The starting design is a nanobody that sits against the strands and neighbouring loops of a DUF306 domain-containing protein from Sphingomonas pseudosanguinis, mostly through CDR3. Every structure here is a prediction, and every binding outcome is inferred from those models without any measurement.

Target: MKCKLLLLCLLASCGSQEREVWTSVAMDGRRRSGFEIVTQDGQIVAGFDGCNRWAVSAQKDMINTELEECASDPLRAAYWALVRDGGAKPVRQERQLLLRRSGHQGIFIPKQ

Starting nanobody: QVQLVESGGGLVQAGGSLRLSCTASGYTSRIAVMAWYRQAPGKERELVAAITRAGITNYADSVKGRFTISRDNTKNTVSLQMDSLKPEDTAVYYCNAAEFPRRSYEFIEFWGQGTQVTVSS

The predicted pose of the binder on its target:
């Protein structure tokens, strides 16, 4: 009984991974701060597009987004190309998180 | 901690109008976005319209120009005026409120129980 519970916990990943918040240092080869992503269990679950916060809803395929008016930002489209629809698979290298998808790329560092 | 109470659903002929209303009660000070979603039989739930505390709106393409969302922040009430209704607007309509705490990525959502809208041809 205890062995089955331990095996189930190991196989089922009983604890959720700590959420980590990352902030951009580069987008599409340009230095750019102020974009954010949040990762949990190796997946992008929330972020900030320089204007509006967003998060994956507890319900499938829904994203709750703040709907404030946004100043023009030429890299916001690149940000969304990296994070929408489940997002690019994050690649962790030392203290950086790298995203690459659809001809776009982003480099992020821990926000704290 | 937030309860949503919906009203205004019903049966209406195509081309007609309905007005849905939803009032939030409880600890409402942190509600940033209120919205209407709908779900037709056999389909996934979809956003219909959303409105921020500041009054900024967003609409699904299928309802633009026909539906109007409005919000009374004093009463924490959101309304959906639905004009020029079509049979494809038939669905259960759900009120939604999302809490956007300061500097947090934990969006907390609240849902009403839904109100049926049926548009006959």
């Amino acid at each position: 009984m205890k062995c089955k519970l331990l095996l189930l916990c190991l196989l089922a990943s009983c604890g959720s991974q700590e959420r980590e918040v990352w902030t951009s240092v580069a987008m599409d080869g340009r230095r750019r701060s102020g974009f954010e992503i949040v990762t949990q269990d190796g997946q992008i679950v929330a972020g900030f597009d320089g204007c509006n916060r967003w998060a994956v809803s507890a319900q499938k395929d829904m994203i709750n987004t703040e709907l404030e008016e946004c100043a023009s930002d030429p890299l916001r489209a690149a940000y969304w190309a990296l994070v929408r629809d489940g997002g690019a698979k994050p690649v962790r290298q030392e203290r950086q998180l790298l995203l690459r998808r659809s001809g776009h790329q982003g480099i992020f560092i821990p926000k704290q | 901690q937030v309860q949503l109470v919906e009203s205004g659903g019903g049966l209406v002929q195509a081309g007609g109008s309905l007005r849905l209303s939803c009032t939030a009660s409880g600890y409402t000070s942190r509600i940033a976005v209120m919205a209407w979603y709908r779900q037709a039989p056999g389909k996934e739930r979809e956003l219909v319209a959303a409105i921020t505390r500041a009054g900024i709106t967003n609409y699904a393409d299928s309802v633009k120009g026909r539906f109007t969302i409005s919000r009374d922040n004093t009463k924490n009430t959101v309304s959906l005026q639905m004009d020029s209704l079509k049979p494809e607007d038939t669905a259960v309509y759900y009120c939604n409120a999302a809490e956007f705490p300061r500097r947090s990525y934990e969006f907390i959502e609240f849902w009403g129980q839904g109100t049926q809208v049926t548009v006959s041809s």

Numbering runs sequentially along each chain, with no antibody scheme. The binder's Tyr105 hydrogen-bonds to target Glu36 and lies against it and Val38, Ala46, Gly47, Phe48 and Arg53. Binder Pro101 and Ser104 make backbone hydrogen bonds to that same arginine. Nearby, Phe100 rests on target Arg53, Thr65 and Glu66, Phe107 covers target Trp54 and Ala55, and Glu109 hydrogen-bonds to target Asn64. Outside CDR3, Thr52 and Ile56 meet target Leu67, and framework Tyr37 meets target Met62.

All mutations are in the binder, and each mutant is compared with the baseline, meaning the best design so far.

## Mutant 1: Ser104 and Phe107

With arginine in place of both Ser104 and Phe107, predicted affinity falls. The serine's backbone bond to target Arg53 and the ring's packing against target Trp54 and Ala55 give way to an uncertain pose. Extra positive charge near a target arginine is a plausible cause.

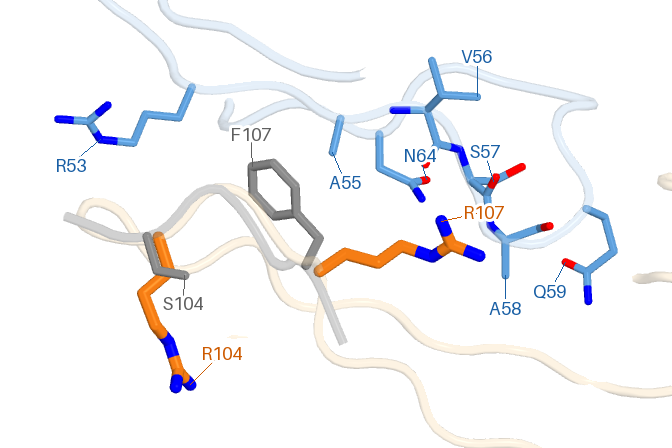
Arginine in place of Ser104 and Phe107 near target Arg53, Ala55 and Asn64, with old side chains gray, new ones orange and target residues blue. Dashes in these pictures mark polar contacts in a single prediction; the text goes by what most predictions agree on, which may be fewer bonds.

## Mutant 2: Tyr105 and Phe107

Arginine in place of Tyr105, with histidine in place of Phe107, is predicted to be harmful. Both original rings cover largely nonpolar target surface, which the more polar replacements probably suit less well. The mutant cannot be placed reliably, so its contacts are unknown.

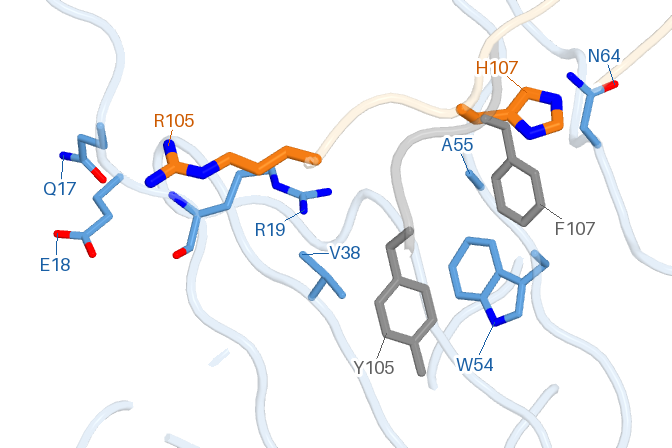
Arginine in place of Tyr105 and histidine in place of Phe107, overlaid on the earlier pose near target Val38, Trp54 and Ala55.

## Mutant 3: Arg103 and Tyr105

This mutant has glutamate in place of Arg103 and methionine in place of Tyr105, and the predicted effect is negative. No dependable pose emerges. Arg103 only grazes target Arg53 in the baseline, so the tyrosine is the likelier loss: methionine supplies neither its flat ring nor its hydroxyl for target Glu36.

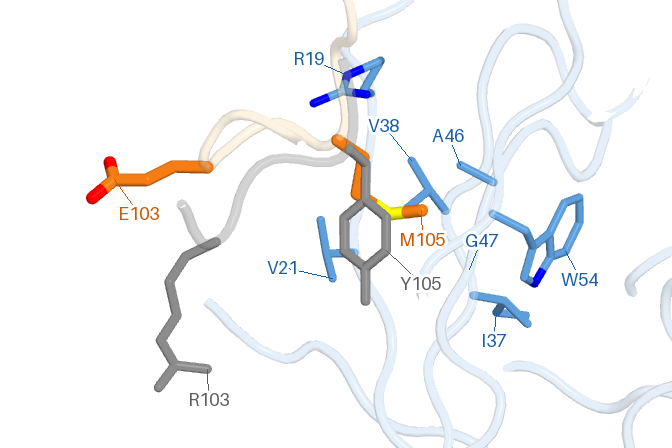
Glutamate in place of Arg103 and methionine in place of Tyr105, overlaid on the earlier pose near target Arg19, Val38 and Ala46.

## Mutant 4: Tyr105 and Glu106

Predicted affinity falls with methionine in place of Tyr105 and tryptophan in place of Glu106. The glutamate has only marginal contact with target Arg19, and a large ring there does not rescue a design lacking the tyrosine. The binding geometry is unresolved, and the two effects cannot be separated.

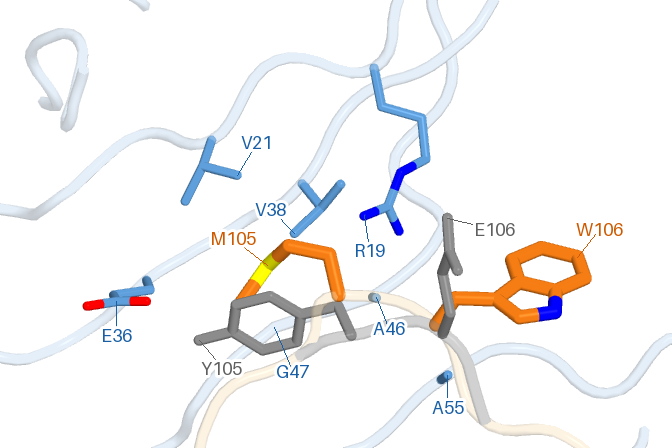
Methionine in place of Tyr105 and tryptophan in place of Glu106, overlaid on the earlier pose near target Arg19, Glu36 and Val38.

## Mutant 5: Tyr105

Leucine in place of Tyr105, on its own, is predicted to be harmful. The model no longer settles on a pose. Leucine is hydrophobic, so greasiness alone seems insufficient here. The site probably favors a ring across target Ala46, Gly47 and Phe48, a hydrogen bond to target Glu36, or both.

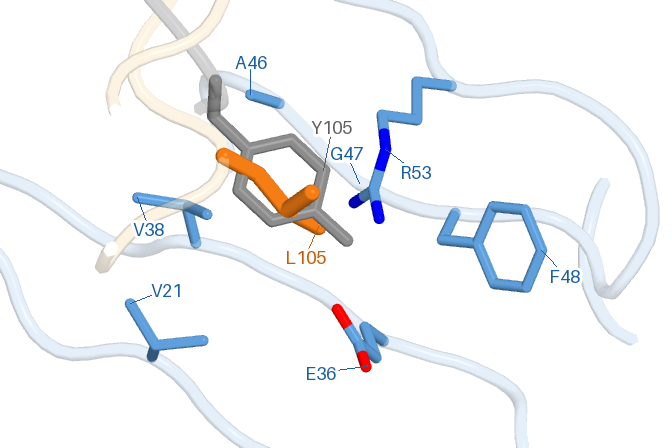
Leucine in place of Tyr105 among target Glu36, Val38, Ala46, Gly47 and Phe48.

## Mutant 6: Arg102

For tryptophan in place of Arg102, the predicted effect is negative. The original side chain only brushes target Arg53, and the mutant has no trustworthy placement, so the contacts do not explain this result.

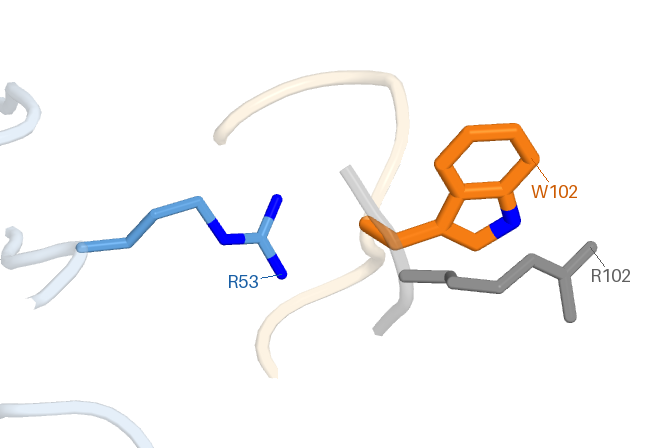
Tryptophan in place of Arg102 beside target Arg53.

## Mutant 7: Asn58

With proline in place of Asn58, predicted affinity falls. This CDR2 residue hardly reaches target Leu67, yet the pose becomes uncertain. Proline removes a backbone NH and restricts the chain, so the cost may lie in the nanobody's own conformation.

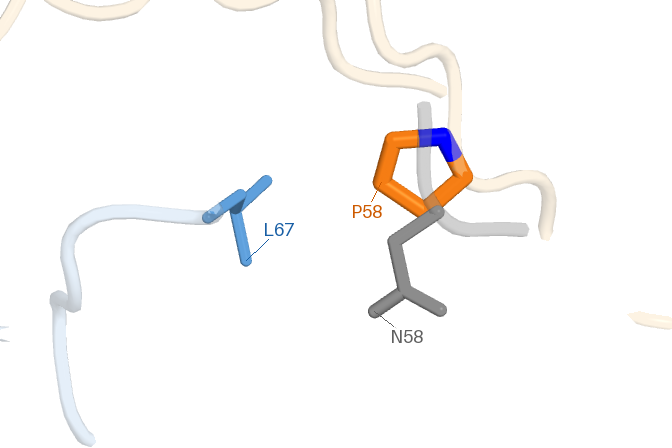
Proline in place of Asn58 near target Leu67.

## Mutant 8: Arg102, Ser104 and Glu109

Isoleucine in place of Arg102, aspartate in place of Ser104 and serine in place of Glu109 are together predicted to be harmful. In the baseline, Ser104 bonds to target Arg53 and Glu109 to target Asn64. A shorter residue at 109 might not reach, but without a credible pose no single mutation can be blamed.

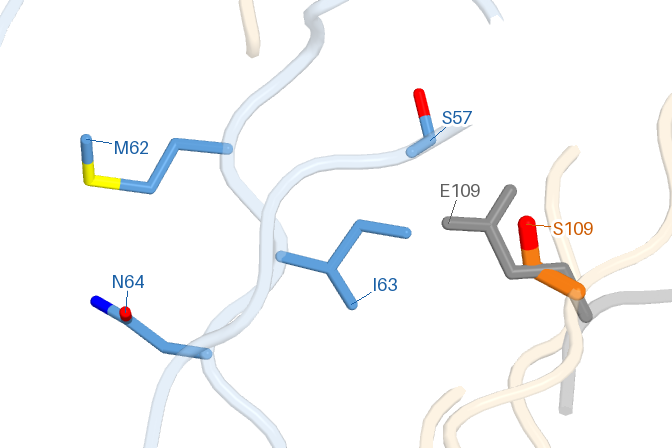
Serine in place of Glu109 near target Ser57, Met62 and Asn64.

## Mutant 9: Phe107

With leucine in place of Phe107, predicted affinity rises. The phenylalanine lies against target Trp54 and Ala55, whereas leucine keeps Ala55 and exchanges Trp54 for Asn64. A smaller, branched hydrophobic side chain apparently fits this spot better. Since it is the only mutation, leucine gets the credit, and it carries forward into the new baseline.

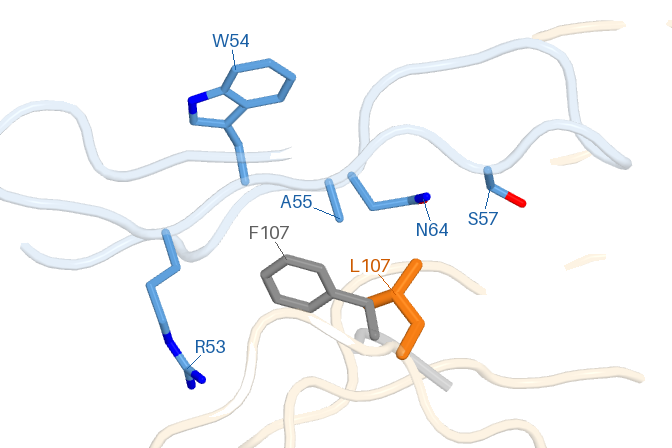
Leucine in place of Phe107 beside target Trp54, Ala55 and Asn64.

## Mutant 10: Ala54, Pro101 and Ser104

The combination of glycine in place of Ala54, serine in place of Pro101 and threonine in place of Ser104 has a strongly negative predicted effect. In the baseline, binder Ala54 touches target Leu67, and the other two make backbone bonds to target Arg53. The mutant has no convincing pose. Glycine and the loss of proline may loosen two loops, while threonine's branch could crowd CDR3.

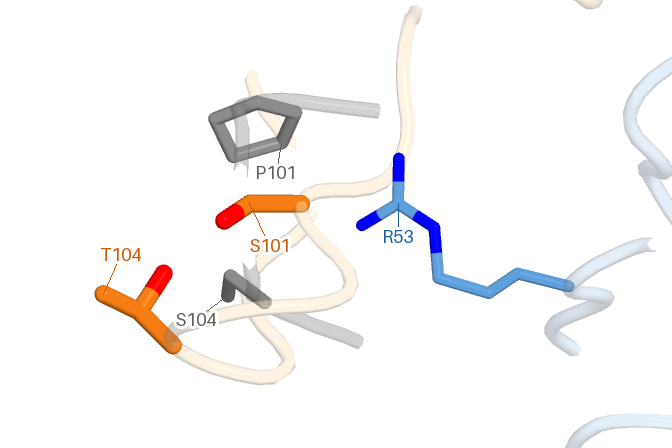
Serine in place of Pro101 and threonine in place of Ser104, overlaid on the earlier pose beside target Arg53.

## Mutant 11: Val33, Thr52 and Glu106

Serine in place of Val33, isoleucine in place of Thr52 and aspartate in place of Glu106 are jointly predicted to be helpful. Val33 simply rests on target Lys60 and Asn64. Ser33 keeps Asn64, pairs backbone to backbone with target Thr65, and also hydrogen-bonds to that backbone through its side chain.

Ile52 retains the threonine's current contact with target Met62, adding Ile63 and a backbone bond to Thr65. Asp106 forms a salt bridge with target Arg19, which the glutamate scarcely meets. Binder Ala35 and Leu47 also gain target Met62, and Tyr37 gains target Asp61, though Phe100 leaves target Thr65. Backbone pairing flanked by hydrophobic packing plausibly helps, but no mutation is isolated. All three join the baseline.

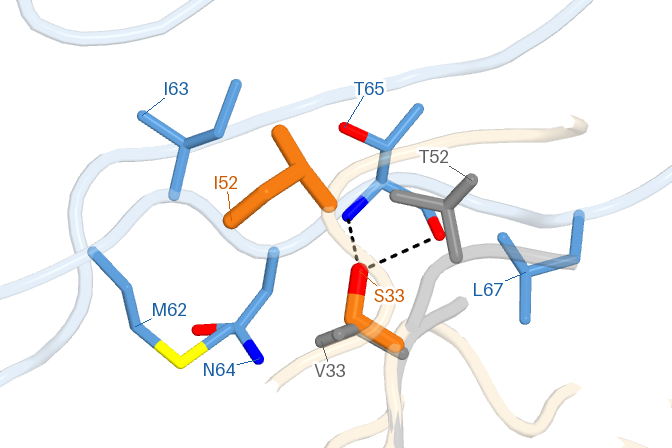
Serine in place of Val33 and isoleucine in place of Thr52 along target Met62 to Thr65, with the old binder overlaid on the new pose.

## Mutant 12: Ile52, Arg53 and Ala98

Predicted affinity falls sharply with asparagine in place of Ile52, glycine in place of the binder's Arg53 and proline in place of Ala98. Asn52 loses the packing against target Met62 and Ile63 and the bond to Thr65. Gly53 gives up the arginine's packing against target Thr65 and Trp80, while position 98 shifts from target Asn64 to Ile63. CDR2's reduced contact is the likeliest cause.

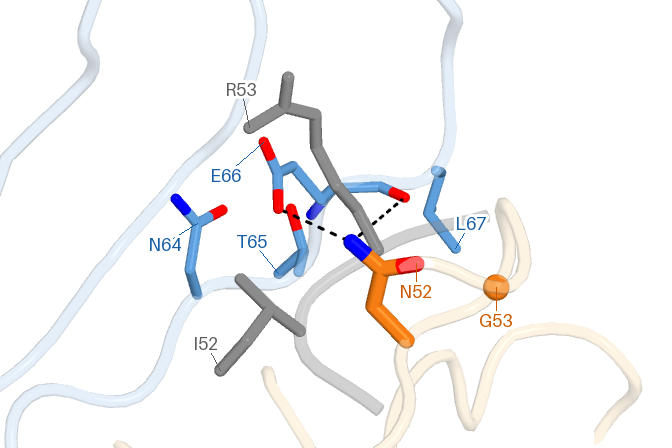
Asparagine in place of Ile52 and glycine in place of binder Arg53 near target Asn64 to Leu67, with the old binder overlaid on the new pose.

## Mutant 13: Ile31 and Asp106

The predicted effect of glycine in place of Ile31 and asparagine in place of Asp106 is negative. Position 31 makes little contact either way, but the salt bridge to target Arg19 becomes an ordinary hydrogen bond, suggesting that the charge matters. Other contacts move too: Ile51 loses target Leu67, Ile52 loses target Met62, and a backbone bond to target Arg53 passes from Pro101 to Phe100.

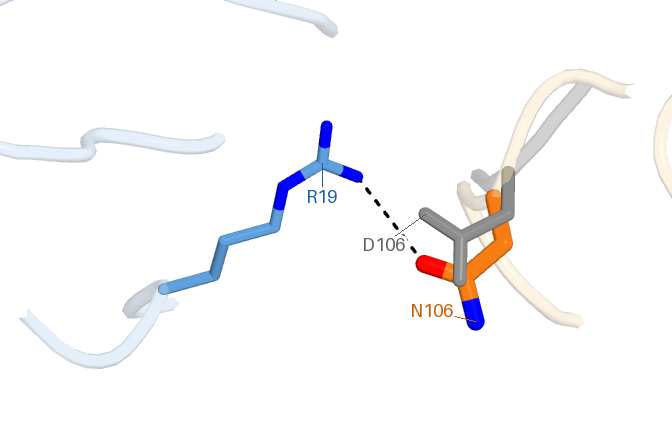
Asparagine in place of Asp106 beside target Arg19.

## Mutant 14: Phe100 and Asp106

Tryptophan in place of Phe100, with glutamate in place of Asp106, is predicted to be very harmful. Glutamate keeps the salt bridge to target Arg19, and tryptophan adds target Asn64 and Thr65 to the phenylalanine's contacts. However, Ser33 loses its bonds to the target Thr65 backbone and bonds to Asn64 instead. The larger ring may win its extra contact by displacing more valuable backbone pairing.

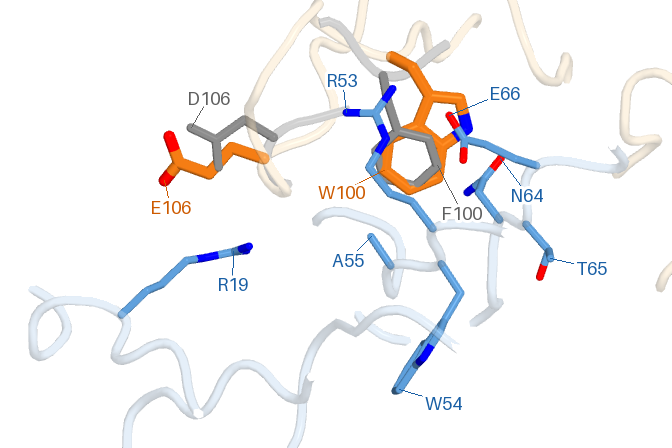
Tryptophan in place of Phe100 and glutamate in place of Asp106, with target Arg19, Trp54, Asn64 and Thr65.

## Mutant 15: Ser33 and Leu107

With isoleucine in place of Ser33 and tyrosine in place of Leu107, predicted affinity falls steeply. Tyrosine preserves the leucine's contacts and adds a hydrogen bond to target Asn64. Ile33, though, makes no lasting contact, so its position's bonds to target Thr65 disappear. Binder Ala35 and Ala50 also leave target Met62. Position 33 probably has little room for a bulky, nonpolar side chain.

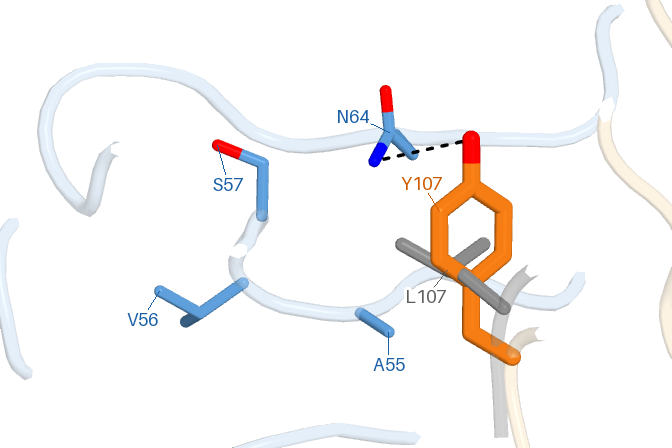
Tyrosine in place of Leu107 near target Ala55, Ser57 and Asn64.

## Mutant 16: Ile31 and Ile51

Arginine in place of Ile31 and proline in place of Ile51 have a negative predicted effect. Arg31 turns a glancing contact into a salt bridge with target Glu66, and Pro51 still touches target Leu67. Yet Ser33 loses its hold on target Asn64 and Thr65. Either mutation could cause that shift, and the new charge pair apparently does not repay it.

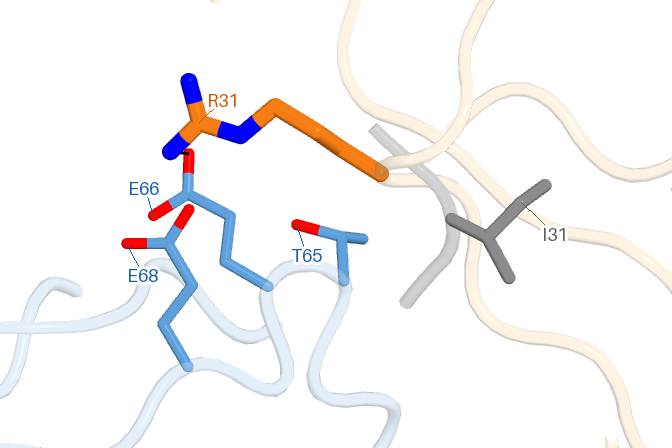
Arginine in place of Ile31 near target Thr65, Glu66 and Glu68.

## Mutant 17: Pro101 and Glu109

For arginine in place of Pro101 and proline in place of Glu109, the predicted effect is positive. Local contacts do not explain it: Arg101 keeps the backbone bond to target Arg53, and Pro109 drops the glutamate's current bond to the target Ala58 backbone.

The gains appear in CDR1, where Arg30 bonds to the backbone of target Cys51, Ala32 meets target Asn64, and Ser33 bonds to the backbone of target Ile63. A reshaped CDR3 may let CDR1 sit better, although Ala35 loses target Met62 and Ile51 loses target Leu67. Both mutations enter the baseline.

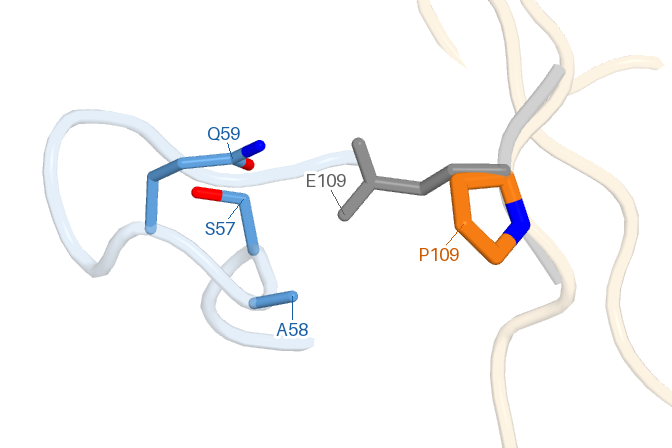
Proline in place of Glu109 near target Ser57, Ala58 and Gln59.

## Mutant 18: Ser33, Arg101 and Tyr105

Glycine in place of Ser33, proline in place of Arg101 and phenylalanine in place of Tyr105 are predicted to be harmful as a set. Gly33 retains only the backbone pairing with target Thr65, and position 101 keeps its bond. Phe105 occupies the tyrosine's patch and gains a backbone bond to target Arg19, but cannot hydrogen-bond to target Glu36. The missing hydroxyls may be responsible, though the restored proline could contribute.

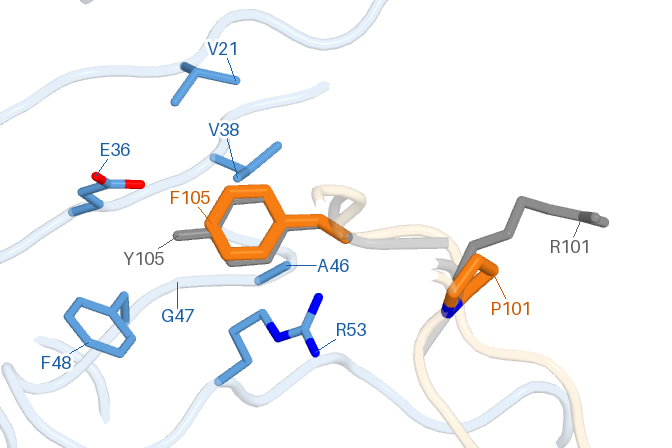
Phenylalanine in place of Tyr105 and proline in place of Arg101, with target Glu36, Phe48 and Arg53.

## Mutant 19: Ile52 and Leu107

Predicted affinity falls a long way with asparagine in place of Ile52 and phenylalanine in place of Leu107. Asn52 still touches target Met62 and bonds to the Ile63 backbone, but loses the packing against Ile63 and the bond to Thr65. Phe107 has the same partners as leucine, while binder Arg30 loses contacts with target Cys51, Asn52 and Glu66. Both mutations may contribute, given mutants 9 and 12.

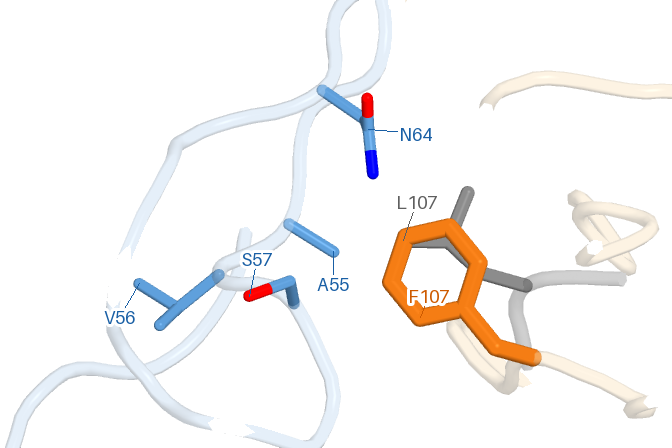
Phenylalanine in place of Leu107 near target Ala55, Val56 and Asn64.

## The final design and what the target favors

The best design overall is mutant 17: QVQLVESGGGLVQAGGSLRLSCTASGYTSRIASMAWYRQAPGKERELVAAIIRAGITNYADSVKGRFTISRDNTKNTVSLQMDSLKPEDTAVYYCNAAEFRRRSYDLIPFWGQGTQVTVSS

Its predicted affinity is far above that of the start, and its interface is modelled with confidence. It carries serine in place of Val33, isoleucine in place of Thr52, arginine in place of Pro101, aspartate in place of Glu106, leucine in place of Phe107 and proline in place of Glu109.

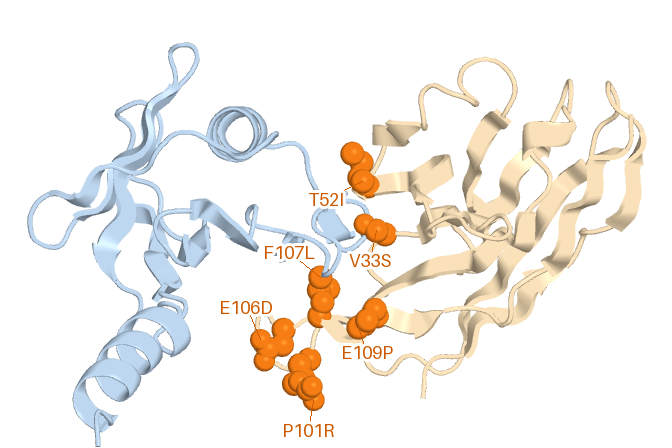
The whole final complex, with the target pale blue, the binder pale orange and side chains that differ from the start as orange spheres.

The predictions favor a binder that holds two areas of this target. Along target Met62 to Leu67, they favor backbone pairing from CDR1, with a small, hydroxyl-bearing serine at binder position 33. Beside it, they favor a hydrophobic isoleucine at 52 against target Met62 and Ile63, and the binder's long Arg53 reaching target Trp80.

Around target Glu36 and Arg53, they favor tyrosine at binder position 105, phenylalanine at 100, leucine at 107 and aspartate at 106 facing target Arg19, with the backbone bonds from 101 and 104 intact. Arg101 and Pro109 are favored as a pair, perhaps for loop shape. Of these preferences, only those at 105 and 107 rest on single mutations.

The models argue against replacing Tyr105, putting tryptophan at 102 or putting proline at 58. Less directly, they disfavor extra bulk at 33 or 100, asparagine at 52 and tyrosine at 107, where phenylalanine also loses to leucine. Be wary of a new salt bridge or larger ring that comes at the expense of the pairing with target Thr65, since predicted affinity falls in every mutant that loses it.